The target is an archaeal nucleotidyltransferase domain-containing protein.

Target sequence: MQIIRDTVINEARKEGVKVKDIILFGSRARGDYKEDSDWDLLIVVGSSPDRESVRRLQYRIYRALSRNRIYCDIIVVSEEYYVKYKNIVGTIAYYAHQEGKRVE

Starting nanobody (numbered sequentially along the chain): EVQLVESGGGLVQPGGSLRLSCAASGFTLSSYSNAWYRQAPGKGRELVAGITKDGSTAYADSVKGRFTISRDNAKNTLYLQMNSLRPEDTAVYYCAATKYKYIGYEYDYDYWGQGTLVTVSS

Here is the predicted structure of the unmutated complex.
């Protein structure tokens, strides 16, 4: 958890992006250890960065975590997107909101 | 080679119905989460409806109860049934696919179609 938070904050700072929240979720986040776990990391940002900046940040975080053998899907969304979709079933925002654990 | 090709757009009167199709080639649609987005002139692209890998569906509030997303895995084709159409539904409609297991995030789709125009006008 600490390494995840530190990595996300450090990489976001390099891209000039303000992190509002870090949410770890996925089917395995509830302590289910059956086979390969899929972890999802939703990063809520306070700015509205362009698409290329979002993709670059996602890639940087993925690489930095993988160097520490932490493998998760990295999704960066704006705070506006998160608020808009957190109650719509099927969206990433919904599942992060319902099942996620804040990385503090 | 991967392609998504939309069809079925056209001119329709308010209150009418239209069915959009999105044929996928080069990959299996059901291995991805699939969505319909639309873009009206001068506006950003917005989610209309989505269906996840596991078959869960999502609908934007503006279309709920009027539109139905479905997928025919044997034909590798995504559909959008649009009923009770309104002038506000006028837009270019795009299908999209993401390997991510959820829908709704506009920046992280792997594949997009070229779009099909729907015009709702009297």
């Amino acid at each position: 958890m600490q390494i995840i938070r530190d990595t996300v904050i450090n990489e976001a700072r390099k891209e000039g992006v303000k992190v509002k929240d870090i949410i770890l979720f996925g089917s395995r986040a509830r302590g289910d250890y059956k086979e390969d776990s899929d972890w999802d990391l939703l990063i809520v940002v306070g700015s509205s960065p362009d698409r290329e900046s979002v993709r670059r940040l996602q890639y940087r975080i993925y690489r930095a975590l993988s160097r520490n053998r932490i493998y998760c899907d990295i999704i960066v969304v704006s705070e506006e997107y998160y608020v808009k979709y957190k109650n719509i079933v099927g969206t990433i925002a919904y599942y992060a909101h319902q099942e996620g654990k804040r990385v503090e | 080679e991967v392609q998504l090709v939309e069809s079925g757009g056209g001119l329709v009167q308010p209150g009418g119905s239209l069915r959009l199709s999105c044929a996928a080639s080069g990959f299996t649609l059901s291995s991805y989460s699939n969505a319909w987005y639309r873009q009206a002139p001068g506006k950003g692209r917005e989610l209309v409806a989505g269906i996840t890998k596991d078959g869960s569906t999502a609908y934007a509030d503006s279309v709920k109860g009027r539109f139905t997303i479905s997928r025919d895995n044997a034909k590798n084709t995504l559909y959008l049934q649009m009923n009770s159409l309104r002038p506000e539904d006028t837009a270019v409609y795009y299908c999209a696919a993401t390997k991510y297991k959820y829908i709704g995030y506009e920046y992280d789709y792997d594949y997009w179609g070229q779009g099909t125009l729907v015009t709702v006008s009297s």

Every structure and binding outcome here is a computed prediction, not a measurement.

Q: In the binder's CDR3 loop, Y105 lies against target I75, V76, V77 and Y81, hydrogen-bonding with V76 and Y81. How would Y105D affect complex formation?

A: Complex formation is predicted to be strongly favoured, and this variant becomes the working design. The binder shifts, and D105 hydrogen-bonds to the backbone and side chain of target S78 while touching V77 and Y81. A short carboxylate probably suits these donors.

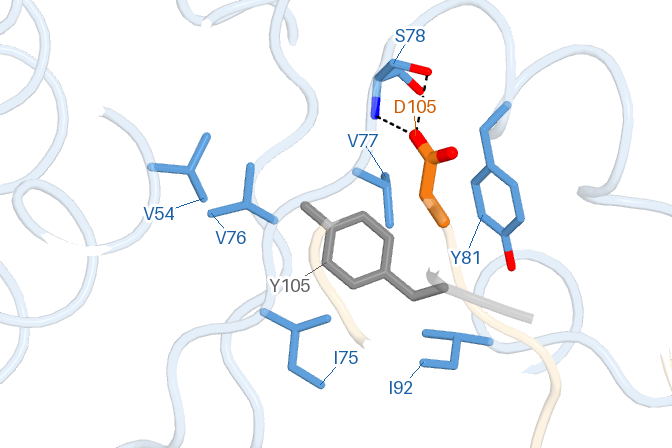
Y105D (old side chain gray, new orange) near target V77, S78 and Y81 (blue). Here and below, any dashes link polar atoms that lie close in one sampled model; the description keeps to bonds found in a majority of the models.

Q: Binder D105 now engages target S78. Does D105H push affinity up or down?

A: Down, by prediction, so aspartate stays. The pose moves, leaving H105 only a backbone hydrogen bond to target Y81. Losing the bonds to S78 is a likely cause.

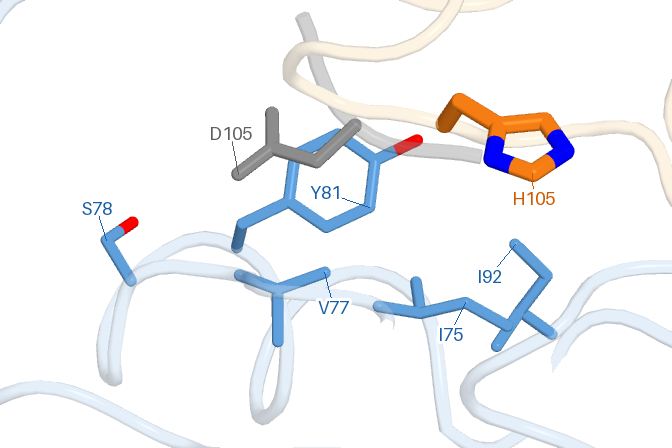
D105H near target V77, S78 and Y81.

Q: Binder S56, in CDR2, has no consistent contact, and G104 in CDR3 grazes target Y81 and I92. Does S56I with G104P raise, lower or preserve binding?

A: It raises predicted binding, and both mutations are kept. I56 meets target V89, P104 rests on target I92, and binder D108 gains a hydrogen bond to target Q58. Either new nonpolar contact could explain the gain.

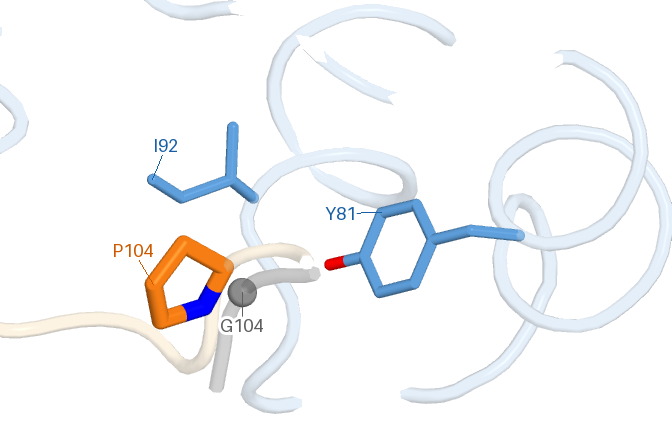
G104P beside target Y81 and I92.

Q: Binder K101, in CDR3, pairs backbones with target A29 and touches G31, while P104 contacts target I92. What would you anticipate from K101Y with P104F?

A: A large predicted decline, so neither is kept. Y101 touches target R30 but lacks the backbone pairing. F104 reaches target I75 and I92, which binder Y100 loses, so the phenylalanine may be displacing a useful neighbour.

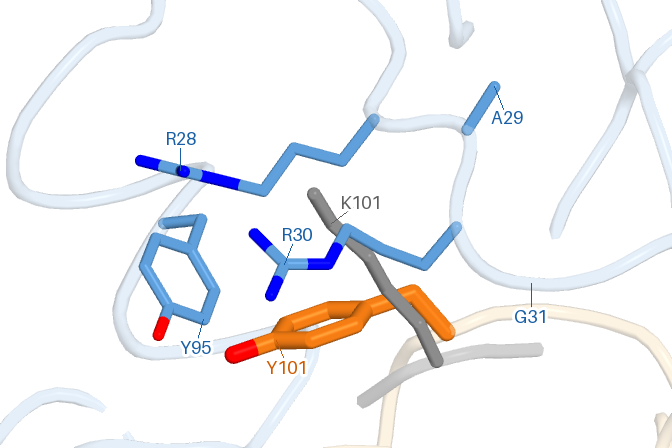
K101Y near target A29, R30 and G31.

Q: Binder Y107, in CDR3, hydrogen-bonds to the target P49 backbone and contacts P49, R51, V54, V76 and V77. Does Y107P outperform the working design?

A: No, they are predicted to perform alike, and tyrosine stays. P107 still touches target R51 and V54 and adds a backbone hydrogen bond to R51, which also forms a salt bridge with binder D110. These gains may offset the lost ring.

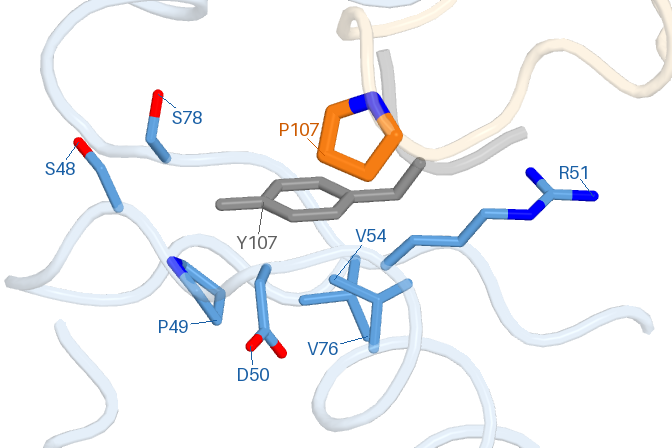
Y107P among target P49, R51, V54 and V76.

Q: Binder T57, in CDR2, skims target V89, the I103 backbone in CDR3 bonds to target Y81, G90 and I92, and Y107 covers the patch around target R51. Would binding be better or worse after T57P, I103V and Y107P?

A: Worse, as modelled, and all are discarded. V103 keeps the backbone bonds, P57 remains peripheral, and P107 behaves as before. Since Y107P alone is neutral, the other mutations or the combination seem responsible, though the contacts do not show why.

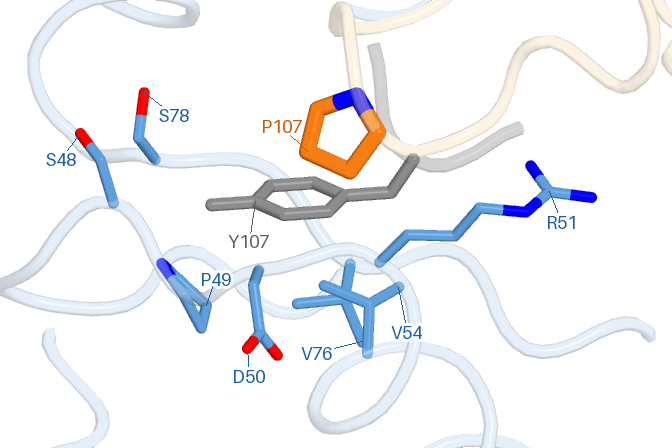
Y107P beside target P49, R51 and V54.

Q: Binder Y102, in CDR3, sits against target G90, T91, I92 and Y95, next to the backbone bonds of binder I103. What do you predict for complex formation after Y102W with I103Y?

A: It is predicted to be strongly disfavoured, so the working design stands. The binder repositions: W102 trades target G90 and Y95 for R30 and I75, and Y103 loses the backbone bond to target I92. Binder Y100 and P104 also leave I92. Together, the larger rings probably fit poorly here.

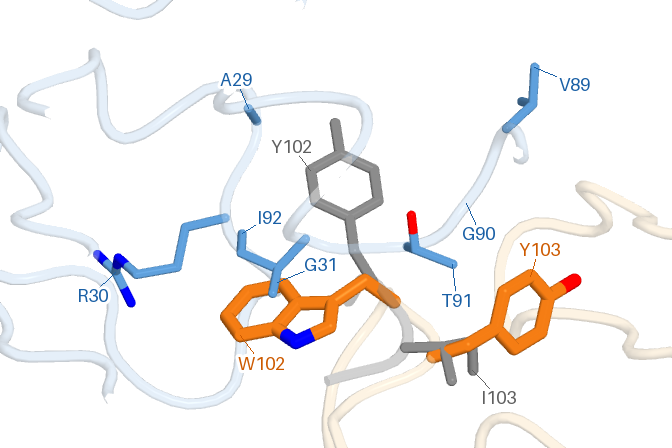
Y102W and I103Y near target R30, G90, T91 and I92.

Q: Binder D105 touches target V77 and Y81 besides bonding to S78. In your opinion, does D105I move affinity up or down?

A: Sharply down in the prediction, and it is dropped. Isoleucine retains the packing, but its side chain cannot hydrogen-bond, and binder I103 loses its bond to target Y81. Nonpolar contact alone appears insufficient here.

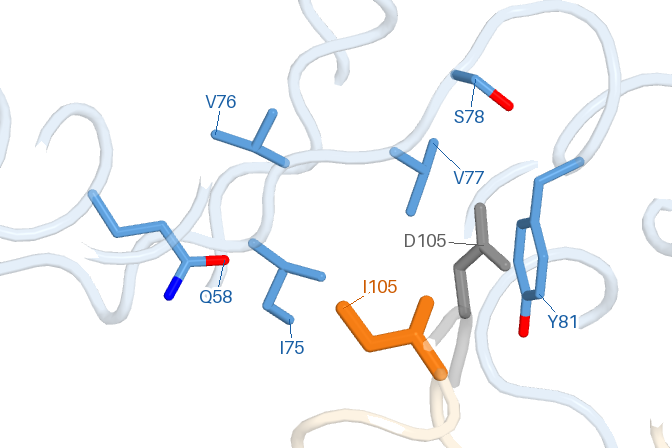
D105I beside target V77, S78 and Y81.

Q: Does D105S, which replaces the binder's carboxylate at target S78 with a hydroxyl, raise, lower or preserve binding?

A: It lowers computed binding, so D105 remains. Serine still touches target V77 and Y81 but bonds to the V76 backbone, apparently a poor substitute for S78.

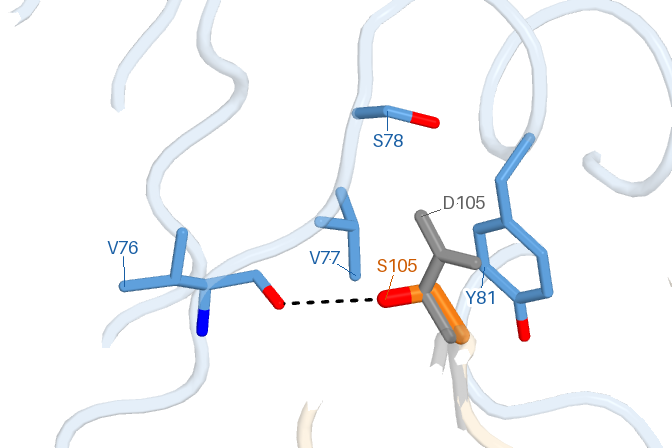
D105S with target V76, V77, S78 and Y81.

Q: Binder Y102 contacts target G90, T91, I92 and Y95, and D105 bonds to target S78. If you tried Y102L with D105T, what would you expect?

A: A steep decline in predicted binding, and neither carries forward. L102 exchanges target G90 and T91 for R28 and A29, while T105 keeps its packing without bonding to target S78. That loss fits the other substitutions for D105, although leucine may contribute.

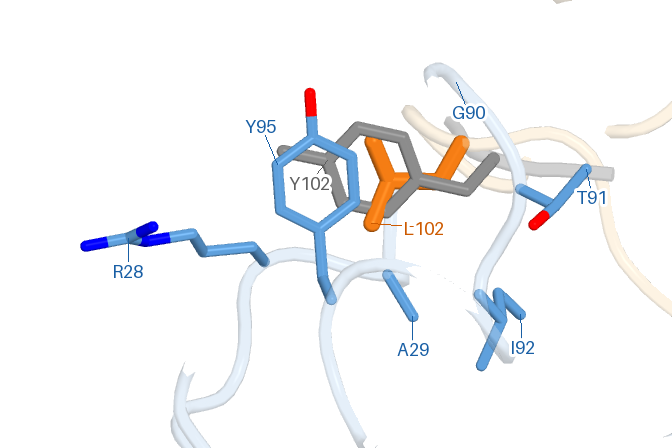
Y102L near target R28, A29, I92 and Y95.

Q: Binder P104 rests on target I92. Does the reversion P104G outperform the working design?

A: No, predicted binding is similar, and proline stays. Glycine only brushes target Y81 and I92, while binder K99 gains bonds to target G31 and D32. Proline seems dispensable, suggesting that S56I supplies much of their joint benefit.

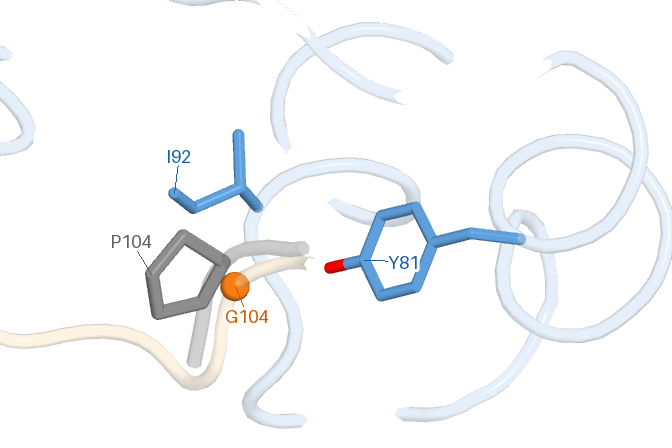
P104G beside target Y81 and I92.

Q: In CDR3, binder Y100 touches target A29, R30, I75 and I92, while Y107 spans target P49, R51, V54, V76 and V77. Would binding be better or worse after Y100D with Y107D?

A: Much worse, by prediction, so both are rejected. D100 scarcely reaches target I92, and D107 scarcely reaches target R51. Short, charged side chains probably cannot cover these largely nonpolar surfaces, though each mutation's share is unknown.

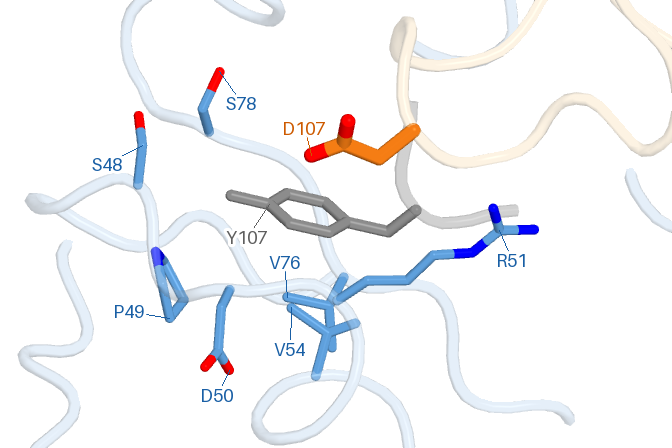
Y107D among target P49, R51, V54 and V76.

Q: Binder D105 bonds to target S78 while lying against V77 and Y81. How would D105E affect complex formation?

A: It is predicted to be disfavoured, and aspartate is retained. Glutamate keeps the S78 bonds and Y81 contact but leaves V77, and binder Y107 and D108 lose target P49 and Q58, respectively. The extra methylene may unsettle the loop, so length seems to matter alongside charge.

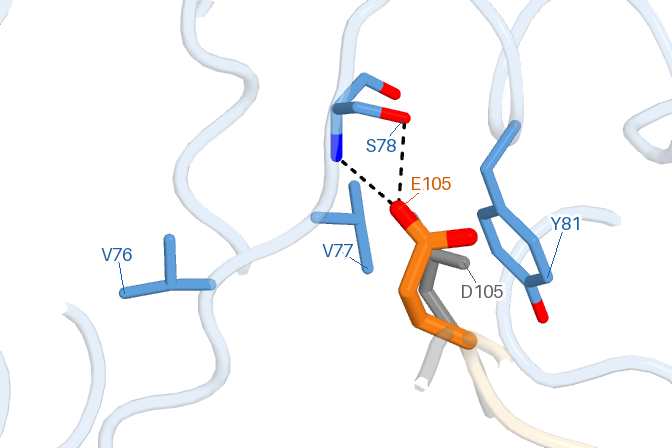
D105E near target V77, S78 and Y81.

Q: Binder K101 pairs backbones with target A29 and touches G31. Does K101Y alone push affinity up or down?

A: Neither direction, the prediction suggests, and lysine stays. Tyrosine preserves both interactions and adds contact with target R30. The earlier decline with K101Y and P104F therefore probably stems from phenylalanine or the combination.

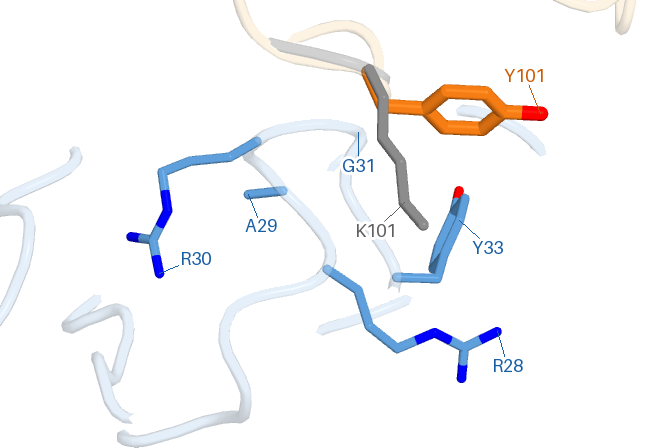
K101Y beside target A29, R30 and G31.

Q: Binder Y59, in CDR2, grazes target Y85 and I88, Y107 covers the patch around target R51, and D108 in CDR3 hydrogen-bonds to target Q58 and V76. Do Y59N, Y107P and D108L together raise, lower or preserve binding?

A: They raise predicted binding, and all enter the working design. L108 and P107 meet target V54, P107 bonds through its backbone to target R51, and binder Y100 now bonds to target Q58. N59 only skims target I88. Leucine against this helix is a plausible benefit, given that Y107P alone is neutral, but no variant separates D108L from Y59N.

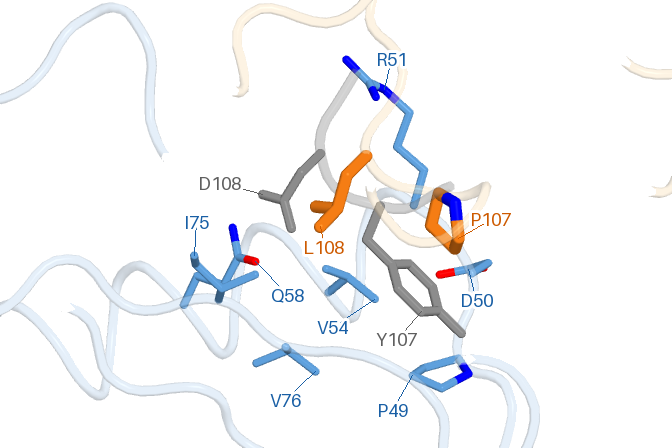
Y107P and D108L near target R51, V54 and Q58.

Q: Binder Y102 now contacts target T91, I92 and Y95. What outcome would you anticipate from Y102R?

A: Essentially no predicted change, so tyrosine remains. Arginine keeps target I92 and Y95 despite approaching the likewise positive R30. Its long side chain may replace much of the ring's packing.

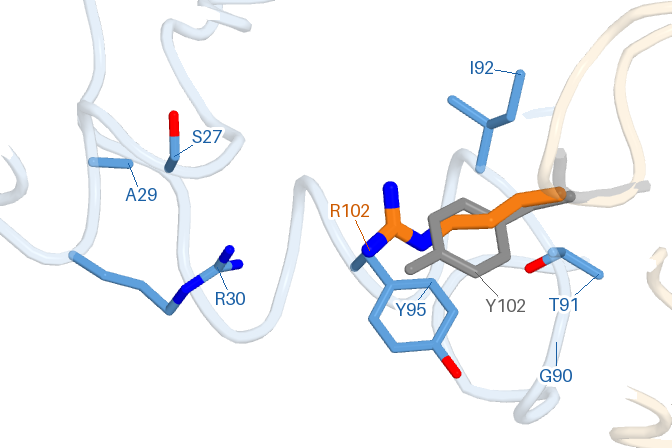
Y102R near target R30, I92 and Y95.

Q: Binder A58, in CDR2, lightly contacts the target loop from I88 to T91, and P104 touches target I92. Does A58L with P104V outperform the working design?

A: No, they are modelled as alike, and neither mutation is adopted. L58 settles against target I88 and G90, and V104 keeps target I92. However, binder Y100 loses target Q58 and I92, and P107 loses its bond to target R51, perhaps cancelling any gain.

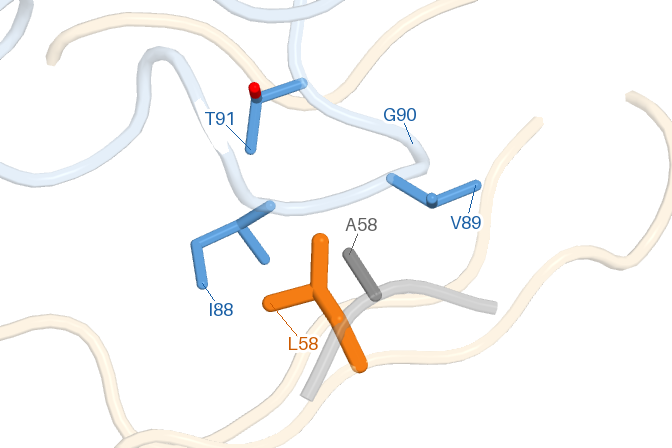
A58L beside target I88, V89, G90 and T91.

The best design overall carries S56I, Y59N, G104P, Y105D, Y107P and D108L. It is predicted to bind far better than the starting nanobody, with a confidently modelled interface.

Final sequence: EVQLVESGGGLVQPGGSLRLSCAASGFTLSSYSNAWYRQAPGKGRELVAGITKDGITANADSVKGRFTISRDNAKNTLYLQMNSLRPEDTAVYYCAATKYKYIPDEPLYDYWGQGTLVTVSS

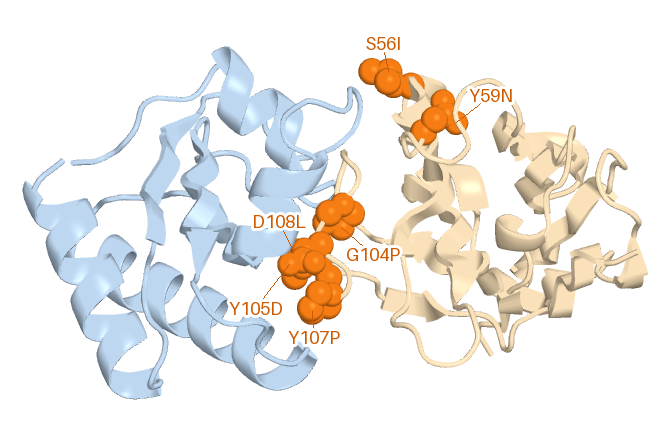
The final complex, with the target pale blue, the binder pale orange and side chains that differ from the start as orange spheres.

The predictions favour an interface carried by CDR3. Their clearest preference is aspartate at binder position 105, bonding to target S78 while touching V77 and Y81. They also favour an I103 backbone bonded to target Y81, G90 and I92, with Y100 covering target I75 and I92, and tyrosine or arginine at 102 against target I92 and Y95. Nonpolar side chains at binder 56 and 108 appear helpful, though neither mutation is tested alone. Tyrosine or proline serves at binder 107, and glycine, proline or apparently valine at 104.

The predictions disfavour every tested alternative to binder D105, even glutamate. On the weaker evidence of combined mutations, they also argue against phenylalanine at 104, larger rings at 102 and 103 together, and aspartates at both 100 and 107.